# Shaping a nanobody against a bacterial tail assembly chaperone

The target is a bacterial tail assembly chaperone, possibly a single domain of it: MSKVIDLGVLVKESLEFVVPNGDKFVIPGNISTIFTMKLSKYQQEIGELEDNEKAINTMKTMVLDILSLDKNQTVDMNYIDTNLDDLRFLKAIIESMMEHIRDISKDPN

The starting binder is a nanobody: QVQLQESGGGLVQAGGSLRLSCAASGSITDIFYMGWYRQAPGKQREFVAISWEVGPSYAGSVKGRFTISRDNAKNTVYLQMNSLEPEDTAVYYCNVFTVNGRYWGQGTQVTVSA

The predicted pose of the binder on its target:
Amino acid sequence: MSKVIDLGVLVKESLEFVVPNGDKFVIPGNISTIFTMKLSKYQQEIGELEDNEKAINTMKTMVLDILSLDKNQTVDMNYIDTNLDDLRFLKAIIESMMEHIRDISKDPN
Amino acid sequence: QVQLQESGGGLVQAGGSLRLSCAASGSITDIFYMGWYRQAPGKQREFVAISWEVGPSYAGSVKGRFTISRDNAKNTVYLQMNSLEPEDTAVYYCNVFTVNGRYWGQGTQVTVSA
């Protein structure tokens, strides 16, 4: 008789973004450690950049990587520049993703 | 426009503590983050700490010694600086990044004597 550890119980709810054009992106309830570290590096880079255009471009790259977690969608920087070139949208996506990661890391049932 | 007022700088001996404050006023909307940068004589300005809505980010050189906090009702950011070292000597600048632009304070001098 084997001891079973069901890792599936650790997967949290998905995070869904609805873009004004009607597109939807579903972010899974489990995020890789490598991806979480990548997001931390983006936050560090944004803090180090005093140039607004460079900071905004880094935010767009960060958003592109976040939305690319939905494997049922195809997204590139042209999509971001066309549909999400609004700092309020970038802010909402980044902040919601950071909250999502924080919620996954907490295990208060 | 946004105006920033820093306070709390000064002279302190190594191992000591200081608390910086920065109050933002004016047309403040949709703050991305508030934070602190510093510039030592003859060096480039460097990132110290920023407060995102969901949490802080720190430069490696200040982790564990500095704590950033934010009072959203007052649009004020604080930097608690503990275990100060002479290499922390710099002008500390408040920075606010909003959807309408980035704003800088005039700076406050922090001097840490050996």

Numbering runs sequentially along each chain, without an antibody scheme. Nothing here is measured in a lab: every structure and effect is a computed prediction.

The nanobody sits against a mostly helical surface. Its CDR1 residue Phe32 and CDR3 residue Phe97 meet target Met59, while Trp52 in CDR2 rests on target Gln43 and Ile46. Binder Arg45, Arg102 and Trp104 gather around Glu50 in a target loop, and framework Tyr37 and Phe47 lie against target Gly47.

Each round changes the parent sequence, the best design so far. Changed residues belong to the binder, and the partners they touch belong to the target.

## Round 1

In p.Phe32Leu + p.Trp52Leu, two aromatics become leucine. Phe32 packs against target Met59 and Lys91, and Trp52 against Gln43 and Ile46.

Predicted binding is greatly reduced, and no reliable pose emerges. Leucine probably covers too little surface at one or both sites.

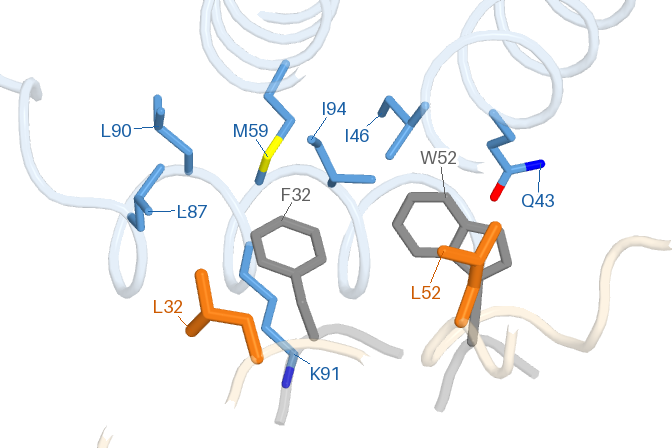
The changes p.Phe32Leu + p.Trp52Leu near target Gln43, Ile46, Met59 and Lys91, with old side chains gray, new ones orange and target residues blue. Each close-up shows one of several predicted models, with close polar atoms joined by dashes; only those that persist from model to model count as bonds in the text.

## Round 2

Next is p.Ile31Ala + p.Tyr33Asp + p.Tyr58Arg + p.Phe97Tyr. Ile31 grazes target Lys91 and Glu95, Tyr33 brushes Ile46 and Gly47, and Tyr58 skims Gln44. Phe97 sits on Ala55 and Met59.

The variant is predicted to bind far worse, and its placement is uncertain. A hydroxyl at 97 may suit that nonpolar patch poorly, though the other changes could also be responsible.

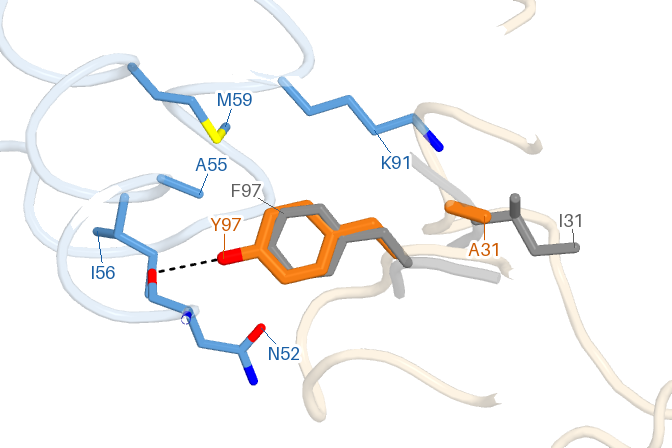
The changes p.Phe97Tyr + p.Ile31Ala near target Ala55, Met59 and Lys91.

## Round 3

The pair p.Tyr33Met + p.Val99Tyr alters the light contact with target Ile46 and Gly47, and a valine nestled against Leu87 and Arg88.

Predicted affinity falls, with no dependable pose. Tyrosine may be too bulky at 99, or position 33 may need its ring.

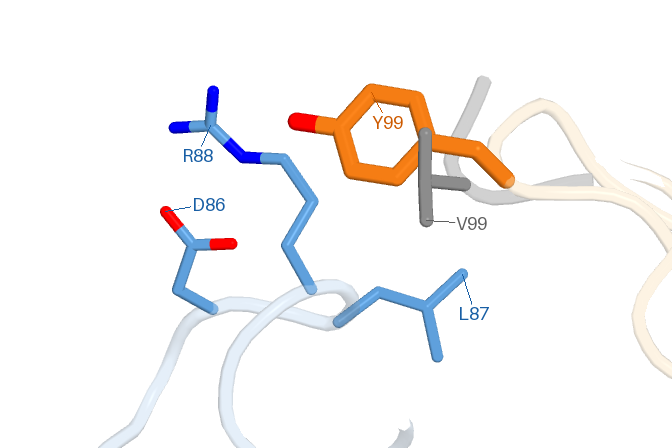
The change p.Val99Tyr beside target Asp86, Leu87 and Arg88.

## Round 4

With p.Asp30Gly + p.Glu53Lys, two acids are replaced. Asp30 lightly touches target Arg88 and Lys91, while Glu53 lies near the similarly charged Glu95.

Predicted binding is greatly improved, and this becomes the parent sequence. Lys53 lies along target Glu95 and forms a salt bridge with Glu99. Gly30 grazes Lys91, and binder Val54 reaches the target's own Arg102. Relief of charge repulsion is the likeliest explanation, although both changes arrive together.

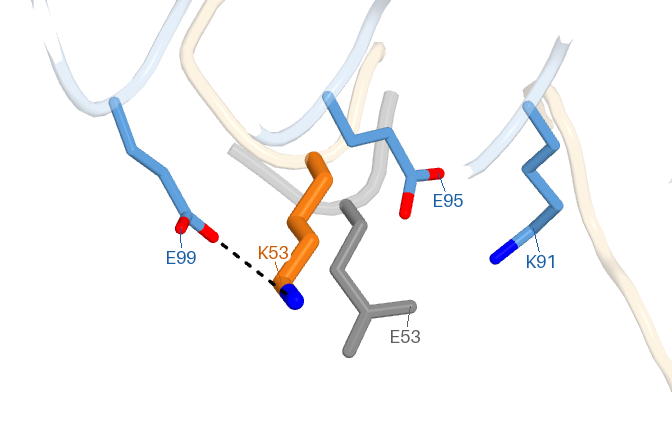
The change p.Glu53Lys with target Lys91, Glu95 and Glu99.

## Round 5

This round makes p.Ile28Val + p.Phe32Leu + p.Val99Thr + p.Asn100Asp. Ile28 and Asn100 have no persistent partners. Phe32 contacts target Met59, Leu87 and Lys91, and Val99 contacts Leu87, Arg88 and Lys91.

The set is predicted to stabilize the complex and is carried forward. Leu32 keeps Met59 and Lys91, Thr99 keeps Leu87 and Arg88, and positions 28 and 100 remain clear. Binder Ile50 now meets target Gly47, and Phe97 meets Asn52, perhaps reflecting a better fit. Leucine's acceptance at 32 shifts suspicion for round 1 toward the loss of Trp52.

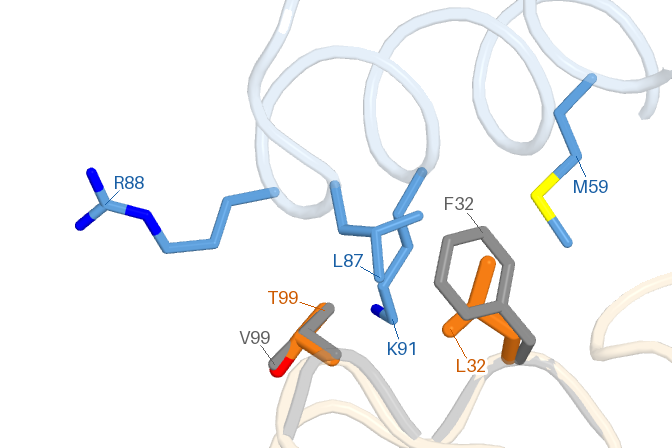
The changes p.Phe32Leu + p.Val99Thr near target Met59, Leu87, Arg88 and Lys91.

## Round 6

In p.Trp52Asn + p.Arg102Gln, the tryptophan on target Gln43 and Ile46 is replaced along with binder Arg102. That arginine lies against Glu50 and hydrogen-bonds to Asn52 and the backbone of Leu49 and Glu50.

Predicted affinity falls sharply, and the pose is unresolved. The smaller amides probably reproduce neither tryptophan's broad face nor arginine's spread of hydrogen-bond donors.

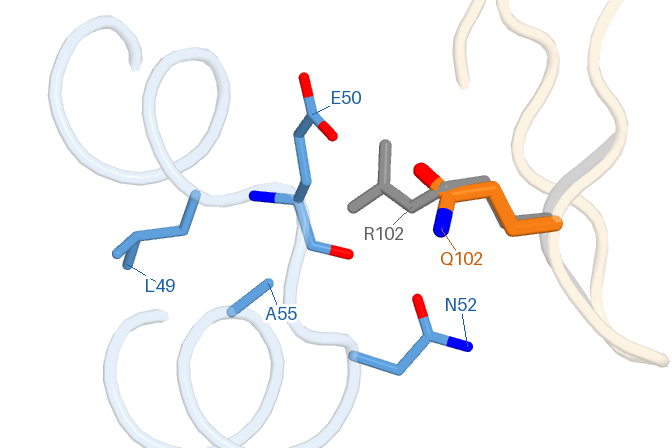
The change p.Arg102Gln, overlaid on the parent pose, near target Leu49, Glu50 and Asn52.

## Round 7

The changes are p.Leu32Phe + p.Val54Ile + p.Phe97Leu + p.Arg102Glu. Leu32 touches target Met59 and Lys91; Val54 touches target Met98, Glu99 and Arg102; Phe97 covers Asn52, Ala55 and Met59. Binder Arg102 holds the Leu49–Asn52 stretch.

This is predicted to destabilize the complex severely, leaving no trustworthy arrangement. Glutamate at 102 is a natural suspect, since it cannot donate those hydrogen bonds and could repel target Glu50.

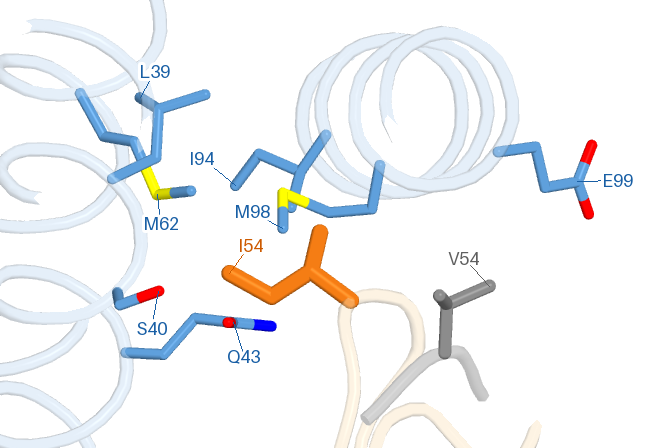
The change p.Val54Ile, overlaid on the parent pose, near target Gln43, Ile94, Met98 and Glu99.

## Round 8

Here the variant is p.Gly30Ala + p.Leu32Asn + p.Tyr33Trp + p.Phe97Tyr. Gly30 skims target Lys91, and Tyr33 skims Ile46, Gly47 and Leu49. Leu32 and Phe97 both lean on Met59.

It is predicted to bind much worse and cannot be placed with confidence. Polar groups around the hydrophobic Met59 may be costly, as may the larger ring at 33.

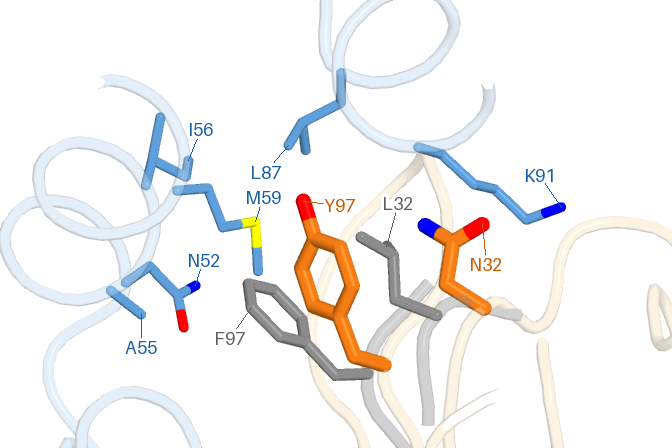
The changes p.Phe97Tyr + p.Leu32Asn, overlaid on the parent pose, near target Ala55, Met59 and Lys91.

## Round 9

Now comes p.Leu32Pro + p.Ser57Ile + p.Ala59Leu + p.Arg102Tyr. Leu32 rests on target Met59 and Lys91, Ser57 packs against Gln44, and Ala59 just reaches Gln44. Arg102 bonds to the Glu50 loop.

Predicted binding is heavily reduced, with no settled pose. Proline could distort CDR1, larger residues could crowd Gln44, and tyrosine lacks arginine's multiple donors.

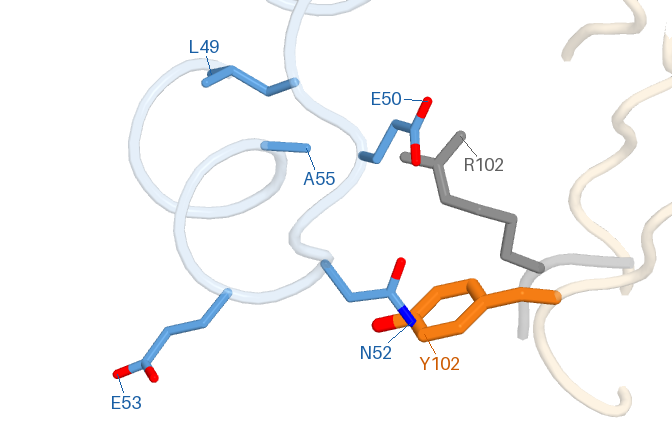
The change p.Arg102Tyr, overlaid on the parent pose, near target Leu49, Glu50 and Asn52.

## Round 10

In p.Tyr58Phe + p.Arg102Lys, both replacements resemble the originals. Tyr58 hydrogen-bonds through its backbone to target Gln44, and Arg102 engages Leu49, Glu50 and Asn52.

Predicted affinity falls steeply. Phe58 only brushes Gln44, Lys102 retains just the bond to the Leu49 backbone, and binder Phe97 loses target Asn52. Positive charge alone seems insufficient at 102, where arginine's flat guanidinium group can bridge several acceptors.

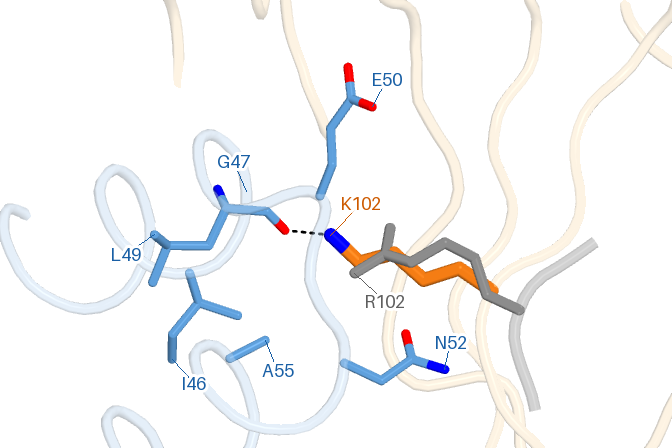
The change p.Arg102Lys with target Leu49, Glu50 and Asn52.

## Round 11

The next set is p.Ile31Val + p.Tyr33Phe + p.Thr98Leu + p.Arg102Met. Ile31 lies loosely by target Lys91 and Glu95, Tyr33 by Ile46, Gly47 and Leu49, and Thr98 by Leu87. Arg102 grips the Glu50 loop.

The design is predicted to bind far worse, without a credible pose. Methionine offers length but no side-chain donors, which may account for much of the loss.

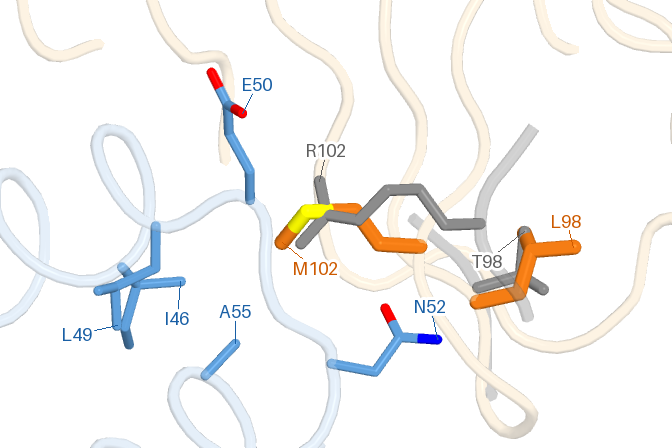
The changes p.Arg102Met + p.Thr98Leu near target Leu49, Glu50 and Asn52.

## Round 12

With p.Lys53His + p.Tyr58Asn, the changes fall on the lysine contacting target Glu95 and Glu99 and the tyrosine bonded to Gln44.

Predicted binding is essentially unchanged, so the parent sequence stays. His53 only grazes Glu95, and Asn58 only grazes Gln44. Meanwhile, binder Tyr33 settles onto target Ile46 and Gly47 and bonds to the Ile46 backbone, possibly compensating. The dispensable bond at 58 further implicates position 102 in round 10.

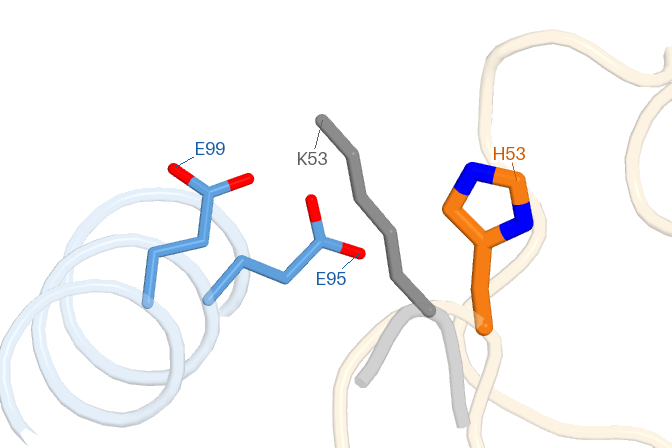
The change p.Lys53His beside target Glu95 and Glu99.

## Round 13

In p.Ile50Val + p.Tyr58Asp, the isoleucine against target Gly47 is shortened, and the tyrosine bonded to Gln44 becomes an acid.

Predicted affinity rises, giving a new parent sequence. Val50 still meets Gly47, and Asp58 packs against Gln44. Binder Thr29 gains a backbone hydrogen bond to target Lys91, and Tyr33 packs against Ile46 and bonds to its backbone. Smaller side chains may let the nanobody reseat itself. Lys53 loses Glu95 and Glu99, suggesting that its salt bridge is optional.

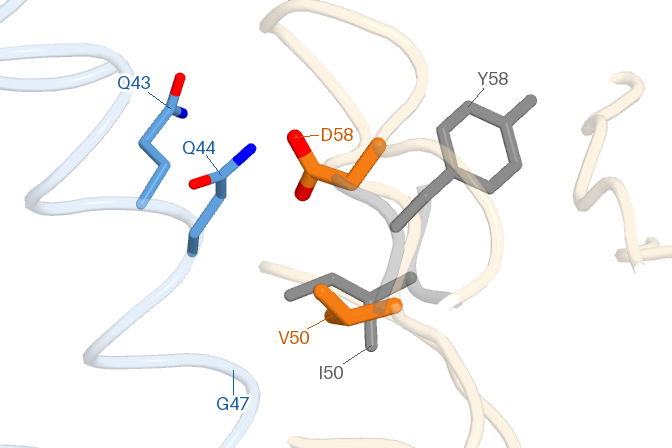
The changes p.Ile50Val + p.Tyr58Asp near target Gln43, Gln44 and Gly47.

## Round 14

The pair p.Gly30Asp + p.Thr99Val restores two starting residues. Gly30 brushes target Lys91, and Thr99 sits against Leu87, Arg88 and Lys91.

Predicted binding is about the same, and the parent sequence is retained. Both replacements keep those contacts, and valine closely matches threonine's shape. The tolerance of Asp30 points to position 53 as the likely source of round 4's gain.

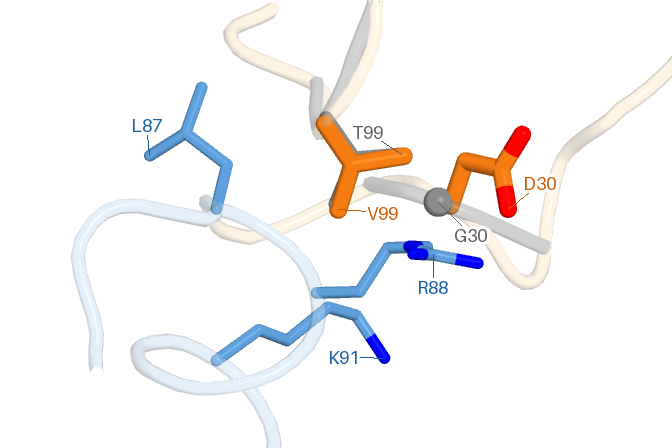
The changes p.Thr99Val + p.Gly30Asp near target Leu87, Arg88 and Lys91.

## Round 15

In p.Val50Tyr + p.Phe97Arg, the outgoing valine faces target Gly47, and the phenylalanine now contacts Ile56, Met59 and Leu87.

The pair is predicted to destabilize the complex strongly, and no clear pose is found. Tyrosine may crowd Gly47, while arginine would bring charge into a hydrophobic patch.

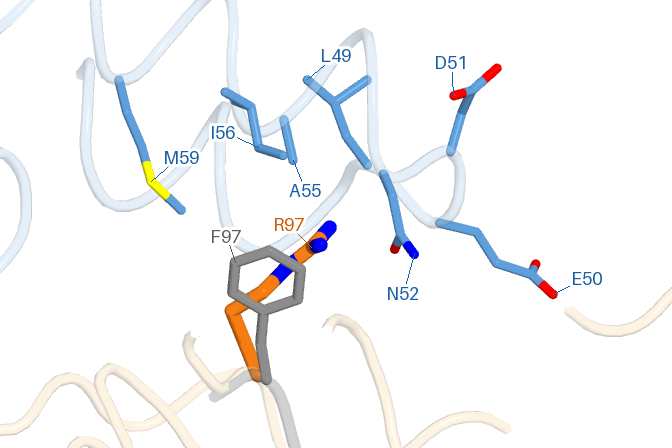
The change p.Phe97Arg, overlaid on the parent pose, near target Ala55, Ile56 and Met59.

## Round 16

This variant carries p.Trp52Thr + p.Arg102Lys. Trp52 covers target Gln43 and Ile46 and bonds to the Gln43 backbone. Arg102 holds Leu49, Glu50 and Asn52.

Predicted binding is greatly reduced, and the pose is again uncertain. Threonine probably leaves tryptophan's space unfilled, and lysine may fall short as in round 10.

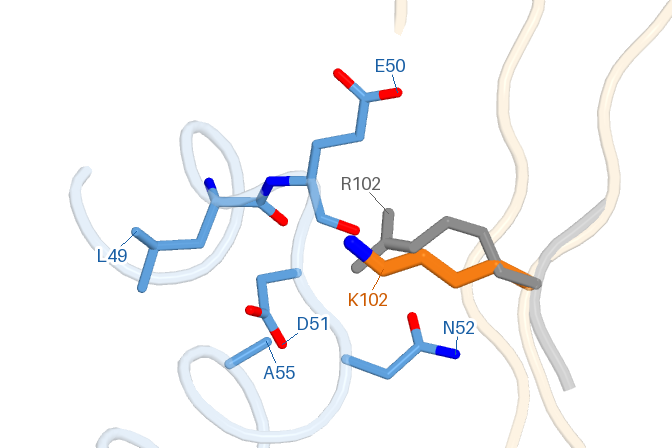
The change p.Arg102Lys, overlaid on the parent pose, near target Leu49, Glu50 and Asn52.

## The resulting design

The best design, from round 13, is: QVQLQESGGGLVQAGGSLRLSCAASGSVTGILYMGWYRQAPGKQREFVAVSWKVGPSDAGSVKGRFTISRDNAKNTVYLQMNSLEPEDTAVYYCNVFTTDGRYWGQGTQVTVSA

It carries p.Ile28Val + p.Asp30Gly + p.Phe32Leu + p.Ile50Val + p.Glu53Lys + p.Tyr58Asp + p.Val99Thr + p.Asn100Asp. It is predicted to bind far better than the start, with a confidently modelled interface.

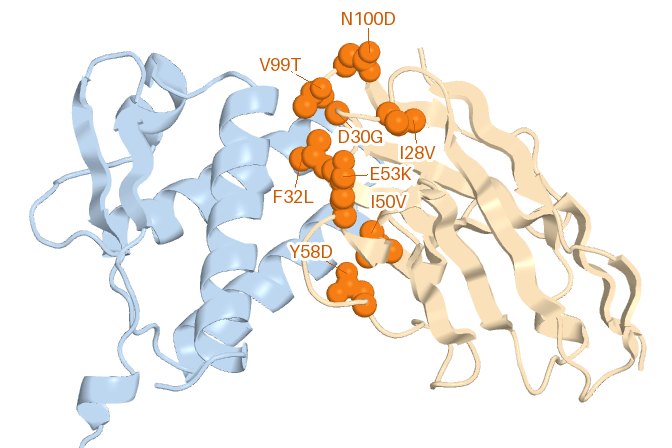
The final complex, with the target pale blue, the binder pale orange and side chains differing from the start as orange spheres.

## What this target wants

The predictions favor binder Arg102 for hydrogen bonding to target Leu49, Glu50 and Asn52, supported by the framework salt bridge from Arg45 to Glu50. They favor Trp52 over target Gln43 and Ile46, Tyr33 beside Ile46, and Phe97 against Ile56, Met59 and Leu87. Every variant replacing binder residue 33, 52, 97 or 102 is predicted to bind worse, though always alongside other changes.

Elsewhere, the models prefer a hydrophobic residue such as leucine at 32 and compact, branched side chains at 50 and 99. Position 58 accepts small polar residues, with aspartate in the best design. Lysine or histidine suits 53, although the final Lys53 lies near the similarly charged target Lys91.

The predictions argue against an acid at 53 facing target Glu95, polar or charged groups against target Met59, bulky rings at 50 or 99, and even lysine in place of binder Arg102.